Client: The chemical problem here is a surface that is greasy and charged at once. A helix offers aromatic and aliphatic side chains alongside a glutamate, and nearby loops add a proline, an isoleucine and another acid. A binder has to cover the nonpolar part without leaving the polar groups unsatisfied. The target is a phage tail assembly chaperone protein from Hyphomicrobiales, and the starting binder is a nanobody.

Target sequence: MSNKFGSLVADVAKPFRVELIDPTTEDVIRDKAGRAAYIDVWAADSDQARQYGKQKRKELNLRIKQSRNGKVEPDDAFEANIAMCAVITADWYLVDRLSREPIDVPCTPENAADLYSPSGMSWIFVQVWSEANNAANFLQKPPTTSPATPKLSSDLLPK
Starting nanobody sequence: EVQLVESGGGLVQAGGFLRLSCELRGSKYKYYPIAWFRQAPGKEREFVAGMLMFTEYAEFVKGRFTISRDNAKSTVYLQMSSLKPEDTAIYFCARDGYDYELSDPDNYNYWGRGTQVTVSS

Structure prediction before any mutation:
Amino acid sequence: MSNKFGSLVADVAKPFRVELIDPTTEDVIRDKAGRAAYIDVWAADSDQARQYGKQKRKELNLRIKQSRNGKVEPDDAFEANIAMCAVITADWYLVDRLSREPIDVPCTPENAADLYSPSGMSWIFVQVWSEANNAANFLQKPPTTSPATPKLSSDLLPK
Amino acid sequence: EVQLVESGGGLVQAGGFLRLSCELRGSKYKYYPIAWFRQAPGKEREFVAGMLMFTEYAEFVKGRFTISRDNAKSTVYLQMSSLKPEDTAIYFCARDGYDYELSDPDNYNYWGRGTQVTVSS
Repeated sequence: MSNKFGSLVADVAKPFRVELIDPTTEDVIRDKAGRAAYIDVWAADSDQARQYGKQKRKELNLRIKQSRNGKVEPDDAFEANIAMCAVITADWYLVDRLSREPIDVPCTPENAADLYSPSGMSWIFVQVWSEANNAANFLQKPPTTSPATPKLSSDLLPK
Repeated sequence: EVQLVESGGGLVQAGGFLRLSCELRGSKYKYYPIAWFRQAPGKEREFVAGMLMFTEYAEFVKGRFTISRDNAKSTVYLQMSSLKPEDTAIYFCARDGYDYELSDPDNYNYWGRGTQVTVSS
């Protein structure tokens, strides 16, 4: 679809590949063949995220209507963000940090929620969620400038 | 070895502003909790502001201070405005919480030496 604002609009339909970093070594986690572990994630303001948010708003409104005093306990914000992160997880390639063997768990919303929510394992969630909220990851990059001779302004002047 | 180096403190008049900086050295890892705490003479160290995926602020500083992070410079900032004499304290940055309780100083493994902020009336 043509967009009247051009490159100012992020492409939120494309997932961003988060290469998983081992916090103890600060290196990308790799299998024995050197292939990086990764999680592909849609933007936090993607259509997938907006659909989930819309659903959660409908559920909250229904709970309020059905309550005896119009009060409902709000969802824990951290747990809500984990659930959203699971919904926007598109695909992954997981690798055990120590054995370097692939972890063949299918990428589903349930398995993603399990990956992001265990006590003491939130470090993966922090990496994925941080990148999903980074708008720069979903914008078209400017063309790479040549490392050769920069074009001088005099090249633009008539002789 | 992880090191935290604070700067930007000084003497300022009430109503003024300061920007504190915390440079994170010895690590490129960017996905860790980080916070500012302060300690006035004779008082306990208290939480000011923290961030991981969200920012959190103590009630006494909401609307006046802003925490931010520049990962390219490995630096975290505390922008302070509308300063009051009761903001006078040594300000410390802290890194590496083991859970999401940003306001608990016992959650942090690395601390800077602090930078003095003095607000005159």

What holds the two together at the outset?

Consultant: Every structure here is a computer model, and every binding effect is a prediction scored from such models, not a measurement. Residues are numbered sequentially along each chain. In the starting model, CDR1 of the nanobody does most of the polar work. Ser27 and the backbone of Lys28 hydrogen-bond to the target's Glu26, and Lys30 forms a salt bridge with the target's Glu131. Tyr29 lies against the target's Ile21, Pro23 and Glu26, hydrogen-bonding to Gln127 and, through its backbone, to Glu26. Tyr31 covers the target's Gln127, Ser130 and Glu131, with a hydrogen bond to Glu131. In CDR2, Leu52 meets the target's Val126, while Met53 sits among its Phe78, Phe125, Val126 and Trp129. Tyr100 in CDR3 also touches Phe78. This is the first parent sequence.

Client: Would you expect K28R with Y31S, both in CDR1, to help this binder engage the target?

Consultant: No, the pair is predicted to hinder engagement severely, so the parent sequence stands. The model no longer places either residue with confidence. Tyr31 had covered the target's Gln127, Ser130 and Glu131; serine is much smaller and has no ring, which probably costs contact there. The pair doesn't show how much K28R contributes.

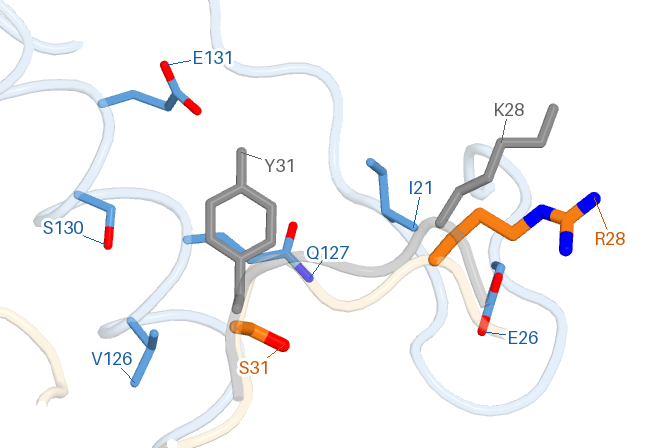
K28R and Y31S near the target's Glu26, Gln127, Ser130 and Glu131, with the old side chains in gray, the new ones in orange and the target's residues in blue. These views use one predicted model apiece and draw its polar contacts as dashes; the text goes by what most predictions agree on, which may be fewer bonds.

Client: Claim: the K28H variant and the parent sequence bind the target about equally. True or false?

Consultant: False; the variant is predicted to bind worse, and it is set aside. Lys28 hydrogen-bonds to the target's Glu26 through its backbone, and His28 has no reliable placement. Histidine usually carries less positive charge than lysine, which may suit an acidic neighbor less well. Still, a backbone contact doesn't by itself explain why the side chain matters.

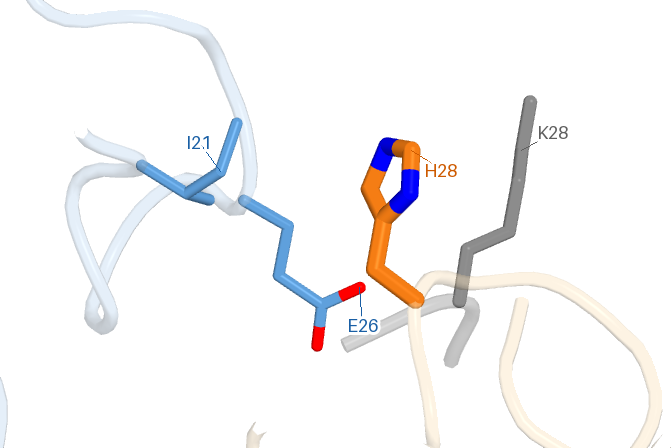
K28H beside the target's Ile21 and Glu26.

Client: Evaluate how S27T with Y31M, again in CDR1, affects this binder compared with the parent sequence.

Consultant: It probably underperforms the parent by a wide margin, and the parent is kept. Ser27 had a hydrogen bond to the target's Glu26, and Tyr31 had both its broad contact and its hydrogen bond to Glu131. Neither replacement settles into a trustworthy position. Methionine is nonpolar but has neither ring nor hydroxyl, a likely handicap beside Glu131. The two swaps can't be separated.

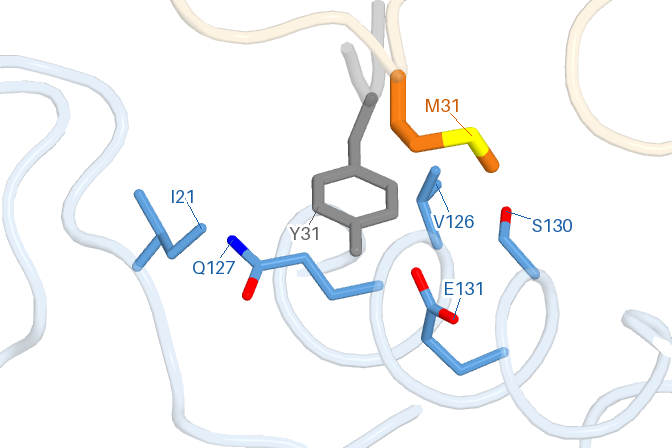
Y31M near the target's Gln127, Ser130 and Glu131.

Client: Can the variant with Y29R in CDR1 and Y100D in CDR3 out-bind the parent sequence?

Consultant: No, it is predicted to fall far short, and the parent stays. Tyr29 had rested on the target's Ile21, Pro23 and Glu26 and hydrogen-bonded to Gln127; Tyr100 had touched Phe78. Both new side chains are left without a dependable pose. Placing a charged aspartate where tyrosine met a phenylalanine is probably unfavorable, though the damage could equally come from position 29.

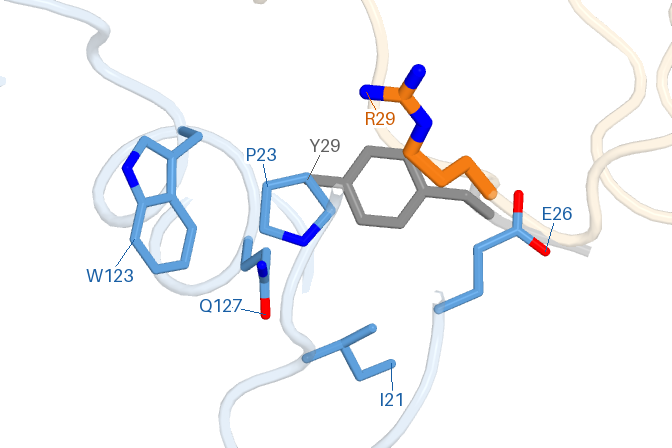
Y29R near the target's Ile21, Pro23, Glu26 and Gln127.

Client: Does K28R with Y29L reduce binding to the target?

Consultant: Yes, the prediction is a large reduction, and neither swap is carried forward. The contacts at stake are the Lys28 backbone hydrogen bond to the target's Glu26 and Tyr29's hold on Ile21, Pro23, Glu26 and Gln127. The modelled positions of the new residues are too uncertain to interpret. Leucine is greasy enough for Ile21 and Pro23, but it has no hydroxyl to hydrogen-bond to Gln127, which may be part of the loss.

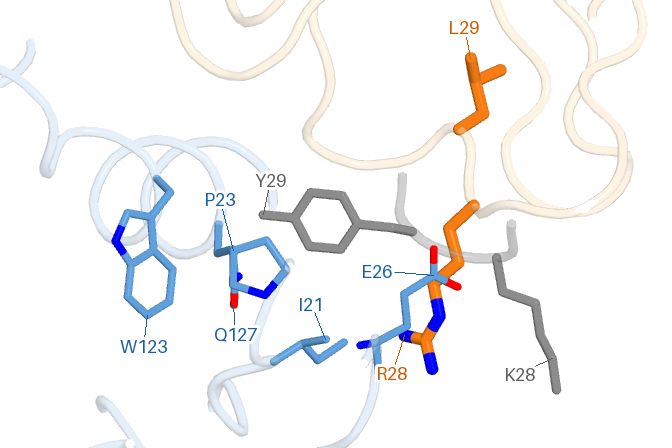
K28R and Y29L near the target's Ile21, Pro23, Glu26 and Gln127.

Client: Would you expect Y29T with Y31H to help this binder engage the target?

Consultant: No, it is expected to hinder engagement badly, so the parent sequence is unchanged. This candidate removes both CDR1 tyrosines that touch the target: Tyr29 over Ile21, Pro23 and Glu26, and Tyr31 over Gln127, Ser130 and Glu131. The model cannot settle either replacement. Threonine and histidine are both smaller than tyrosine, so reduced coverage is a plausible cause, but not one that can be assigned to a single position.

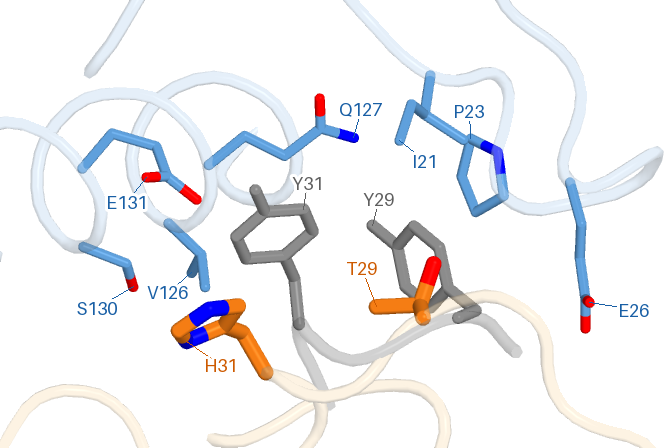
Y29T and Y31H near the target's Pro23, Glu26, Gln127 and Glu131.

Client: Claim: the variant with M53F in CDR2 and G97V in CDR3 binds the target about as well as the parent sequence. True or false?

Consultant: False; the variant is predicted to bind better, and M53F and G97V both enter the new parent sequence. Phe53 keeps Met53's contacts with the target's Phe125, Val126 and Trp129, gives up Phe78 and adds Ser130. Val97, like Gly97 before it, has no steady target contact. The pose shifts, and Leu52 loses Val126. An aromatic ring probably suits this aromatic patch, but the swaps arrive together, so neither can claim the gain.

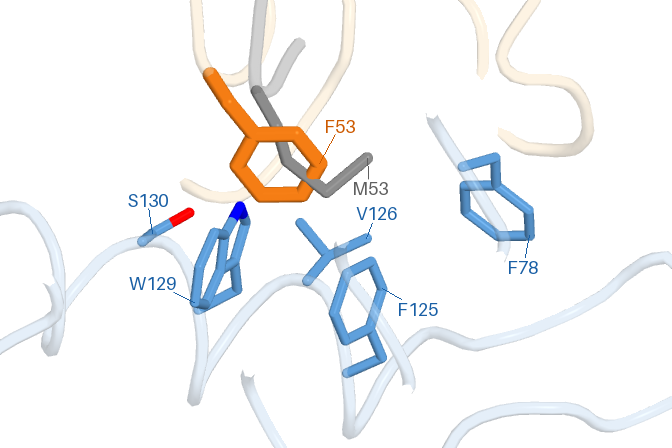
M53F among the target's Phe125, Val126, Trp129 and Ser130.

Client: Evaluate how D99N with Y100F, neighbors in CDR3, affects this binder compared with the parent sequence.

Consultant: It probably matches the parent, which is retained. Residue 99 has no steady target contact as either aspartate or asparagine. In the new parent, Tyr100 touches the target's Phe78 and Val126 and hydrogen-bonds to the backbone of Ser122. Phe100 loses that hydrogen bond but keeps the nonpolar contacts and rests against Ser122. The retained ring may offset the missing hydroxyl, even as the pose shifts and Tyr31 loses contact with Val126.

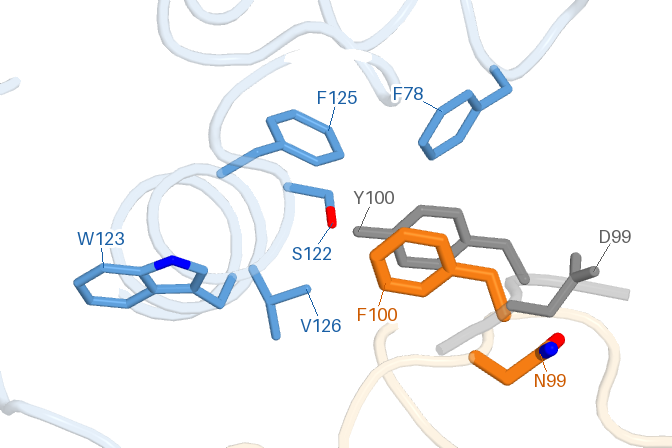
D99N and Y100F near the target's Phe78, Ser122 and Val126.

Client: Can the variant with P33A in CDR1 and D99N in CDR3 out-bind the parent sequence?

Consultant: Yes, it is predicted to, and P33A and D99N both join the parent sequence. Their own contacts explain little: residue 33 has no steady target contact before or after, and Asn99 only grazes the target's Ser122. Elsewhere, Leu52 regains the target's Val126 and Tyr98 reaches Pro23. Those added nonpolar contacts may account for the gain, but nothing shows which swap brings them about.

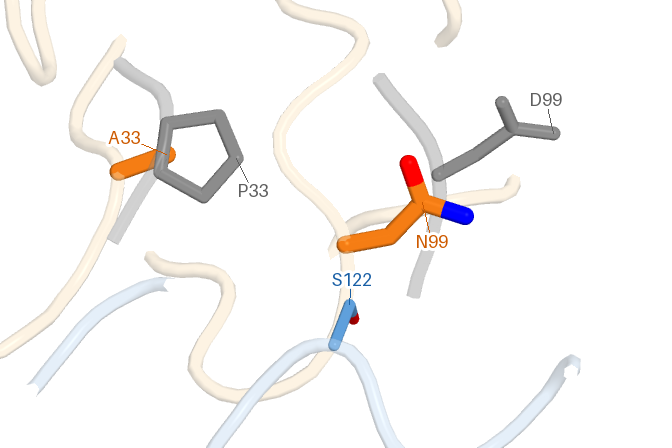
P33A and D99N, with the target's Ser122.

Client: Does Y31L in CDR1 with Y100T in CDR3 reduce binding to the target?

Consultant: Yes, a large reduction is predicted, and the parent remains in place. Tyr31 covers the target's Gln127, Ser130 and Glu131 and hydrogen-bonds to Glu131, while Tyr100 touches Phe78. Neither new residue has a position worth trusting. Both swaps remove an aromatic ring, a likely loss of contact surface, but their separate costs remain unknown.

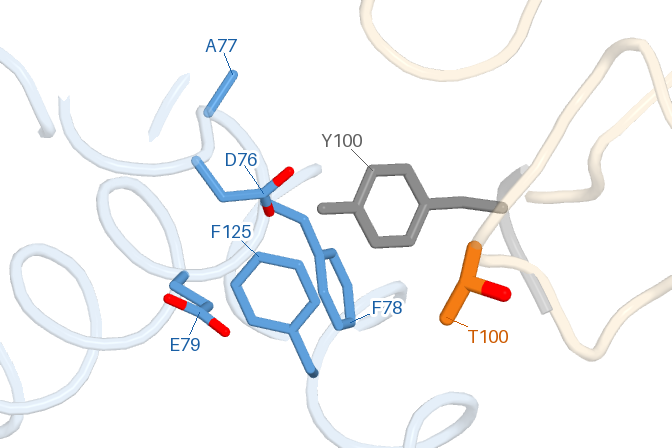
Y100T near the target's Phe78 and Phe125.

Client: Would you expect K28R with Y31T to help this binder engage the target?

Consultant: No, it is predicted to hinder engagement strongly, and both swaps are dropped. Arginine keeps the positive charge at position 28, where the parent's recorded contact is a backbone hydrogen bond to the target's Glu26. Threonine keeps a hydroxyl at position 31 but not the ring that helped cover Gln127, Ser130 and Glu131. Losing that bulk probably hurts, although the new arrangement is poorly resolved.

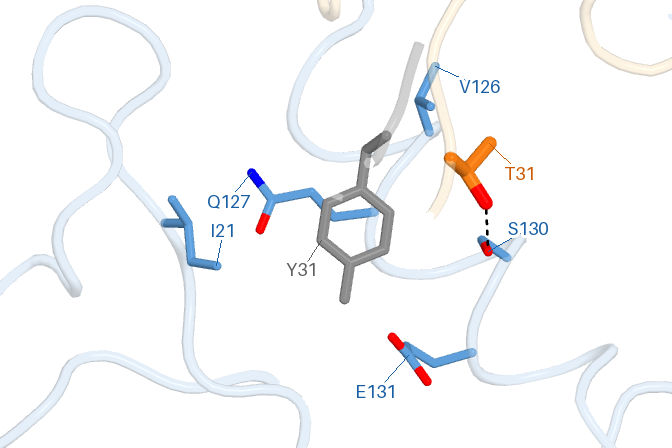
Y31T near the target's Gln127, Ser130 and Glu131.

Client: Claim: the variant with S27R in CDR1 and Y98R in CDR3 binds the target about as well as the parent sequence. True or false?

Consultant: False; the variant is predicted to bind far worse, so the parent is kept. Arg27 exchanges Ser27's hydrogen bond to the target's Glu26 for one to the backbone of Thr24, while still touching Glu26. Arg98 keeps the backbone hydrogen bond to Ser122 but loses Tyr98's contacts with Pro23 and Trp123. Charge matching at Glu26 evidently isn't enough in this prediction, and the contacts don't show which swap does more harm.

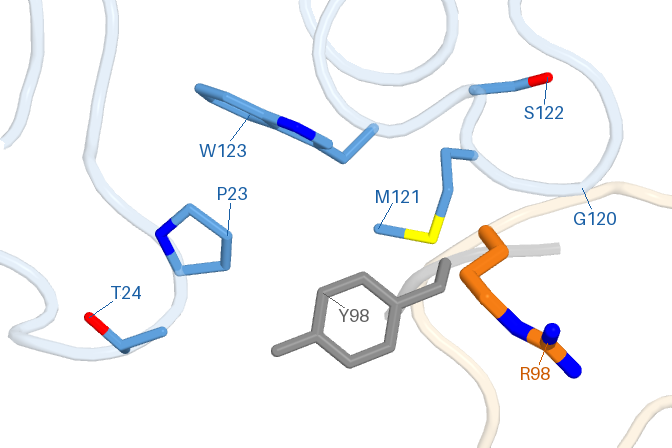
Y98R near the target's Pro23, Ser122 and Trp123.

Client: Evaluate how Y29N with Y31W affects this binder compared with the parent sequence.

Consultant: It probably underperforms the parent heavily, and the parent carries on. Tyr29's contacts with the target's Ile21, Pro23, Glu26 and Gln127 are at stake, as are Tyr31's with Gln127, Ser130 and Glu131. The model gives no firm placement for Asn29 or Trp31. Asparagine is small and polar, probably a poor match for Ile21 and Pro23. Tryptophan keeps aromatic bulk, yet this pairing can't reveal whether position 31 tolerates it.

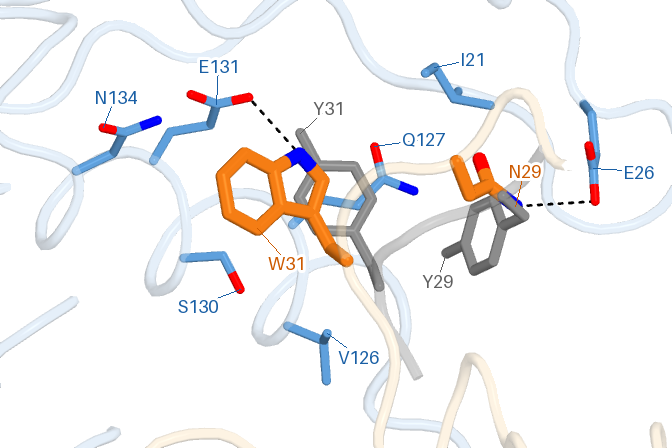
Y29N and Y31W near the target's Ile21, Glu26, Gln127 and Glu131.

Client: Can the Y31R variant out-bind the parent sequence?

Consultant: No, it is predicted to fall far short, and Tyr31 stays. This swap stands alone, so the loss belongs to position 31. Arginine's positive charge might seem to suit the target's Glu131, but the model cannot place it confidently. Tyrosine's aromatic contact with Gln127, Ser130 and Glu131, together with its hydrogen bond to Glu131, is probably worth more here than the opposite charge.

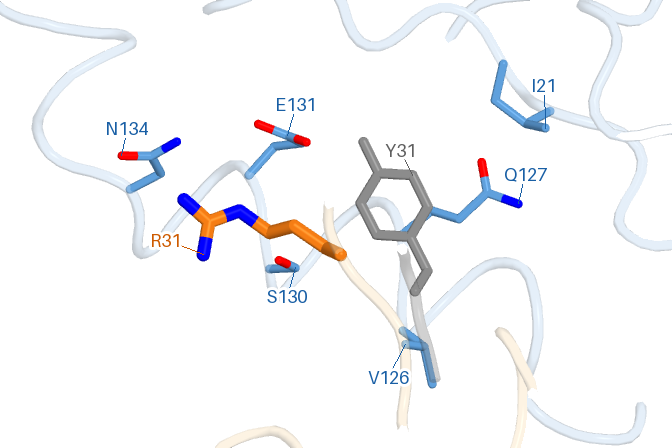
Y31R near the target's Gln127, Ser130 and Glu131.

Client: Does Y98K in CDR3 reduce binding to the target?

Consultant: No, binding is predicted to hold at about the same level, and the parent keeps Tyr98. Lys98 loses the contacts with the target's Pro23 and Trp123 and the backbone hydrogen bond to Ser122, leaving only a marginal touch on Ser122. The pose shifts as well. Perhaps those tyrosine contacts contribute little overall; the listed contacts don't otherwise explain the tie.

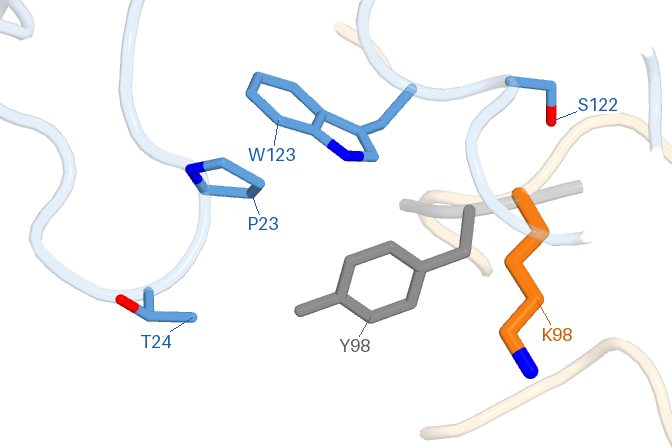
Y98K near the target's Pro23, Ser122 and Trp123.

Client: Would you expect L52N in CDR2 to help this binder engage the target?

Consultant: No, it is predicted to hinder engagement, and Leu52 is retained. Leu52 sits against the target's Val126, whereas Asn52 makes no steady contact. A polar amide is probably a poor match for valine. The shifted pose brings Val97 to Pro23 and Asn99 to Val126 but takes Tyr98 off Pro23, and these changes don't make up the predicted loss.

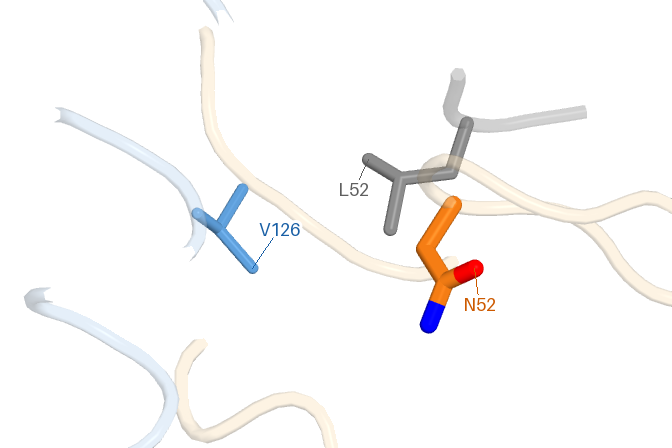
L52N beside the target's Val126.

Client: Claim: the Y98L variant and the parent sequence bind the target about equally. True or false?

Consultant: False; the variant is predicted to bind better, and Y98L enters the parent sequence. Leu98 keeps the contact with the target's Pro23 but loses Trp123 and the backbone hydrogen bond to Ser122. As the pose shifts, Val97 also reaches Pro23, and Tyr100 leaves Phe78 for Met121 and Trp123. The likely benefit is better nonpolar coverage by leucine and its neighbors.

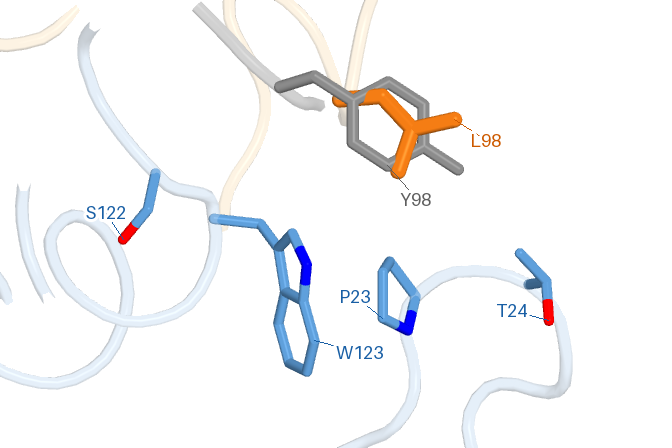
Y98L near the target's Pro23, Ser122 and Trp123.

Client: Evaluate how Y29D with Y31F affects this binder compared with the parent sequence.

Consultant: It probably underperforms the parent by a large margin, so neither swap is adopted. Tyr29 touches the target's Ile21, Pro23 and Glu26 and hydrogen-bonds to Gln127; Tyr31 covers Val126, Gln127, Ser130 and Glu131 and hydrogen-bonds to Glu131. Both replacements are modelled without a clear position. Asp29 would bring negative charge near Glu26, a probable source of repulsion. Phe31 lacks the hydroxyl, but its share of the loss is unknown.

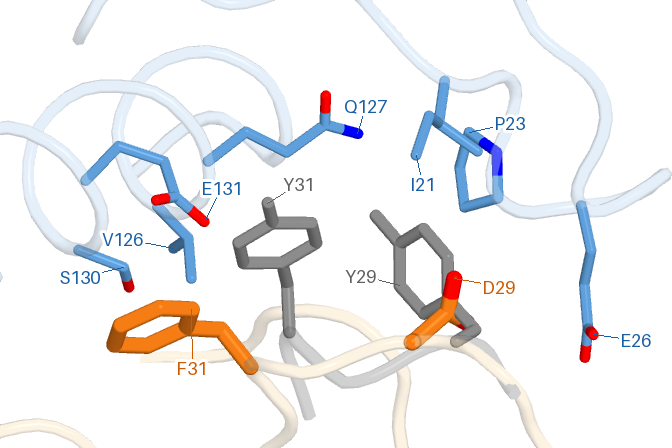
Y29D and Y31F near the target's Glu26, Gln127, Ser130 and Glu131.

Client: Which sequence stands as the overall best?

Consultant: The parent carrying M53F, G97V, P33A, D99N and Y98L. It is predicted to bind far better than the starting nanobody, though confidence in its modelled interface is only moderate.

Best nanobody sequence: EVQLVESGGGLVQAGGFLRLSCELRGSKYKYYAIAWFRQAPGKEREFVAGMLFFTEYAEFVKGRFTISRDNAKSTVYLQMSSLKPEDTAIYFCARDVLNYELSDPDNYNYWGRGTQVTVSS

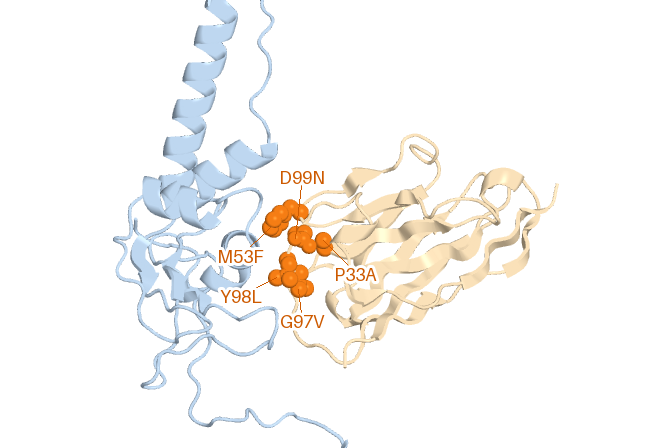
The whole complex, with the target in pale blue, the nanobody in pale orange and the side chains that differ from the start as orange spheres.

Client: What does this target want from a binder?

Consultant: The predictions favor a polar, aromatic CDR1 beside greasy CDR2 and CDR3 contacts. Tyrosine at 31 has the clearest support: arginine alone is predicted to be far worse, and every other replacement tried there falls in a poor combination. Tyrosine at 29 looks similarly valuable against the target's Ile21, Pro23, Glu26 and Gln127, but it was never changed alone. Lysine is favored over histidine at 28; arginine there appears only in losing pairs. Keeping Ser27, which bonds to Glu26, and Lys30, which pairs with Glu131, is sensible, though Ser27 was never tested alone and Lys30 not at all.

In CDR2, the predictions favor a nonpolar side chain at 52 for Val126, with asparagine best avoided. Phenylalanine at 53 fits the aromatic patch, but its gain came with G97V. In CDR3, leucine is favored at 98, where lysine merely matches tyrosine. An aromatic residue at 100 looks prudent: phenylalanine held level alongside D99N, while aspartate and threonine appeared only in failing pairs. P33A and D99N are worth keeping together, since their separate effects are unresolved. Above all, the predictions warn against trading CDR1's tyrosines for charge or small polar groups just because the target has acids nearby.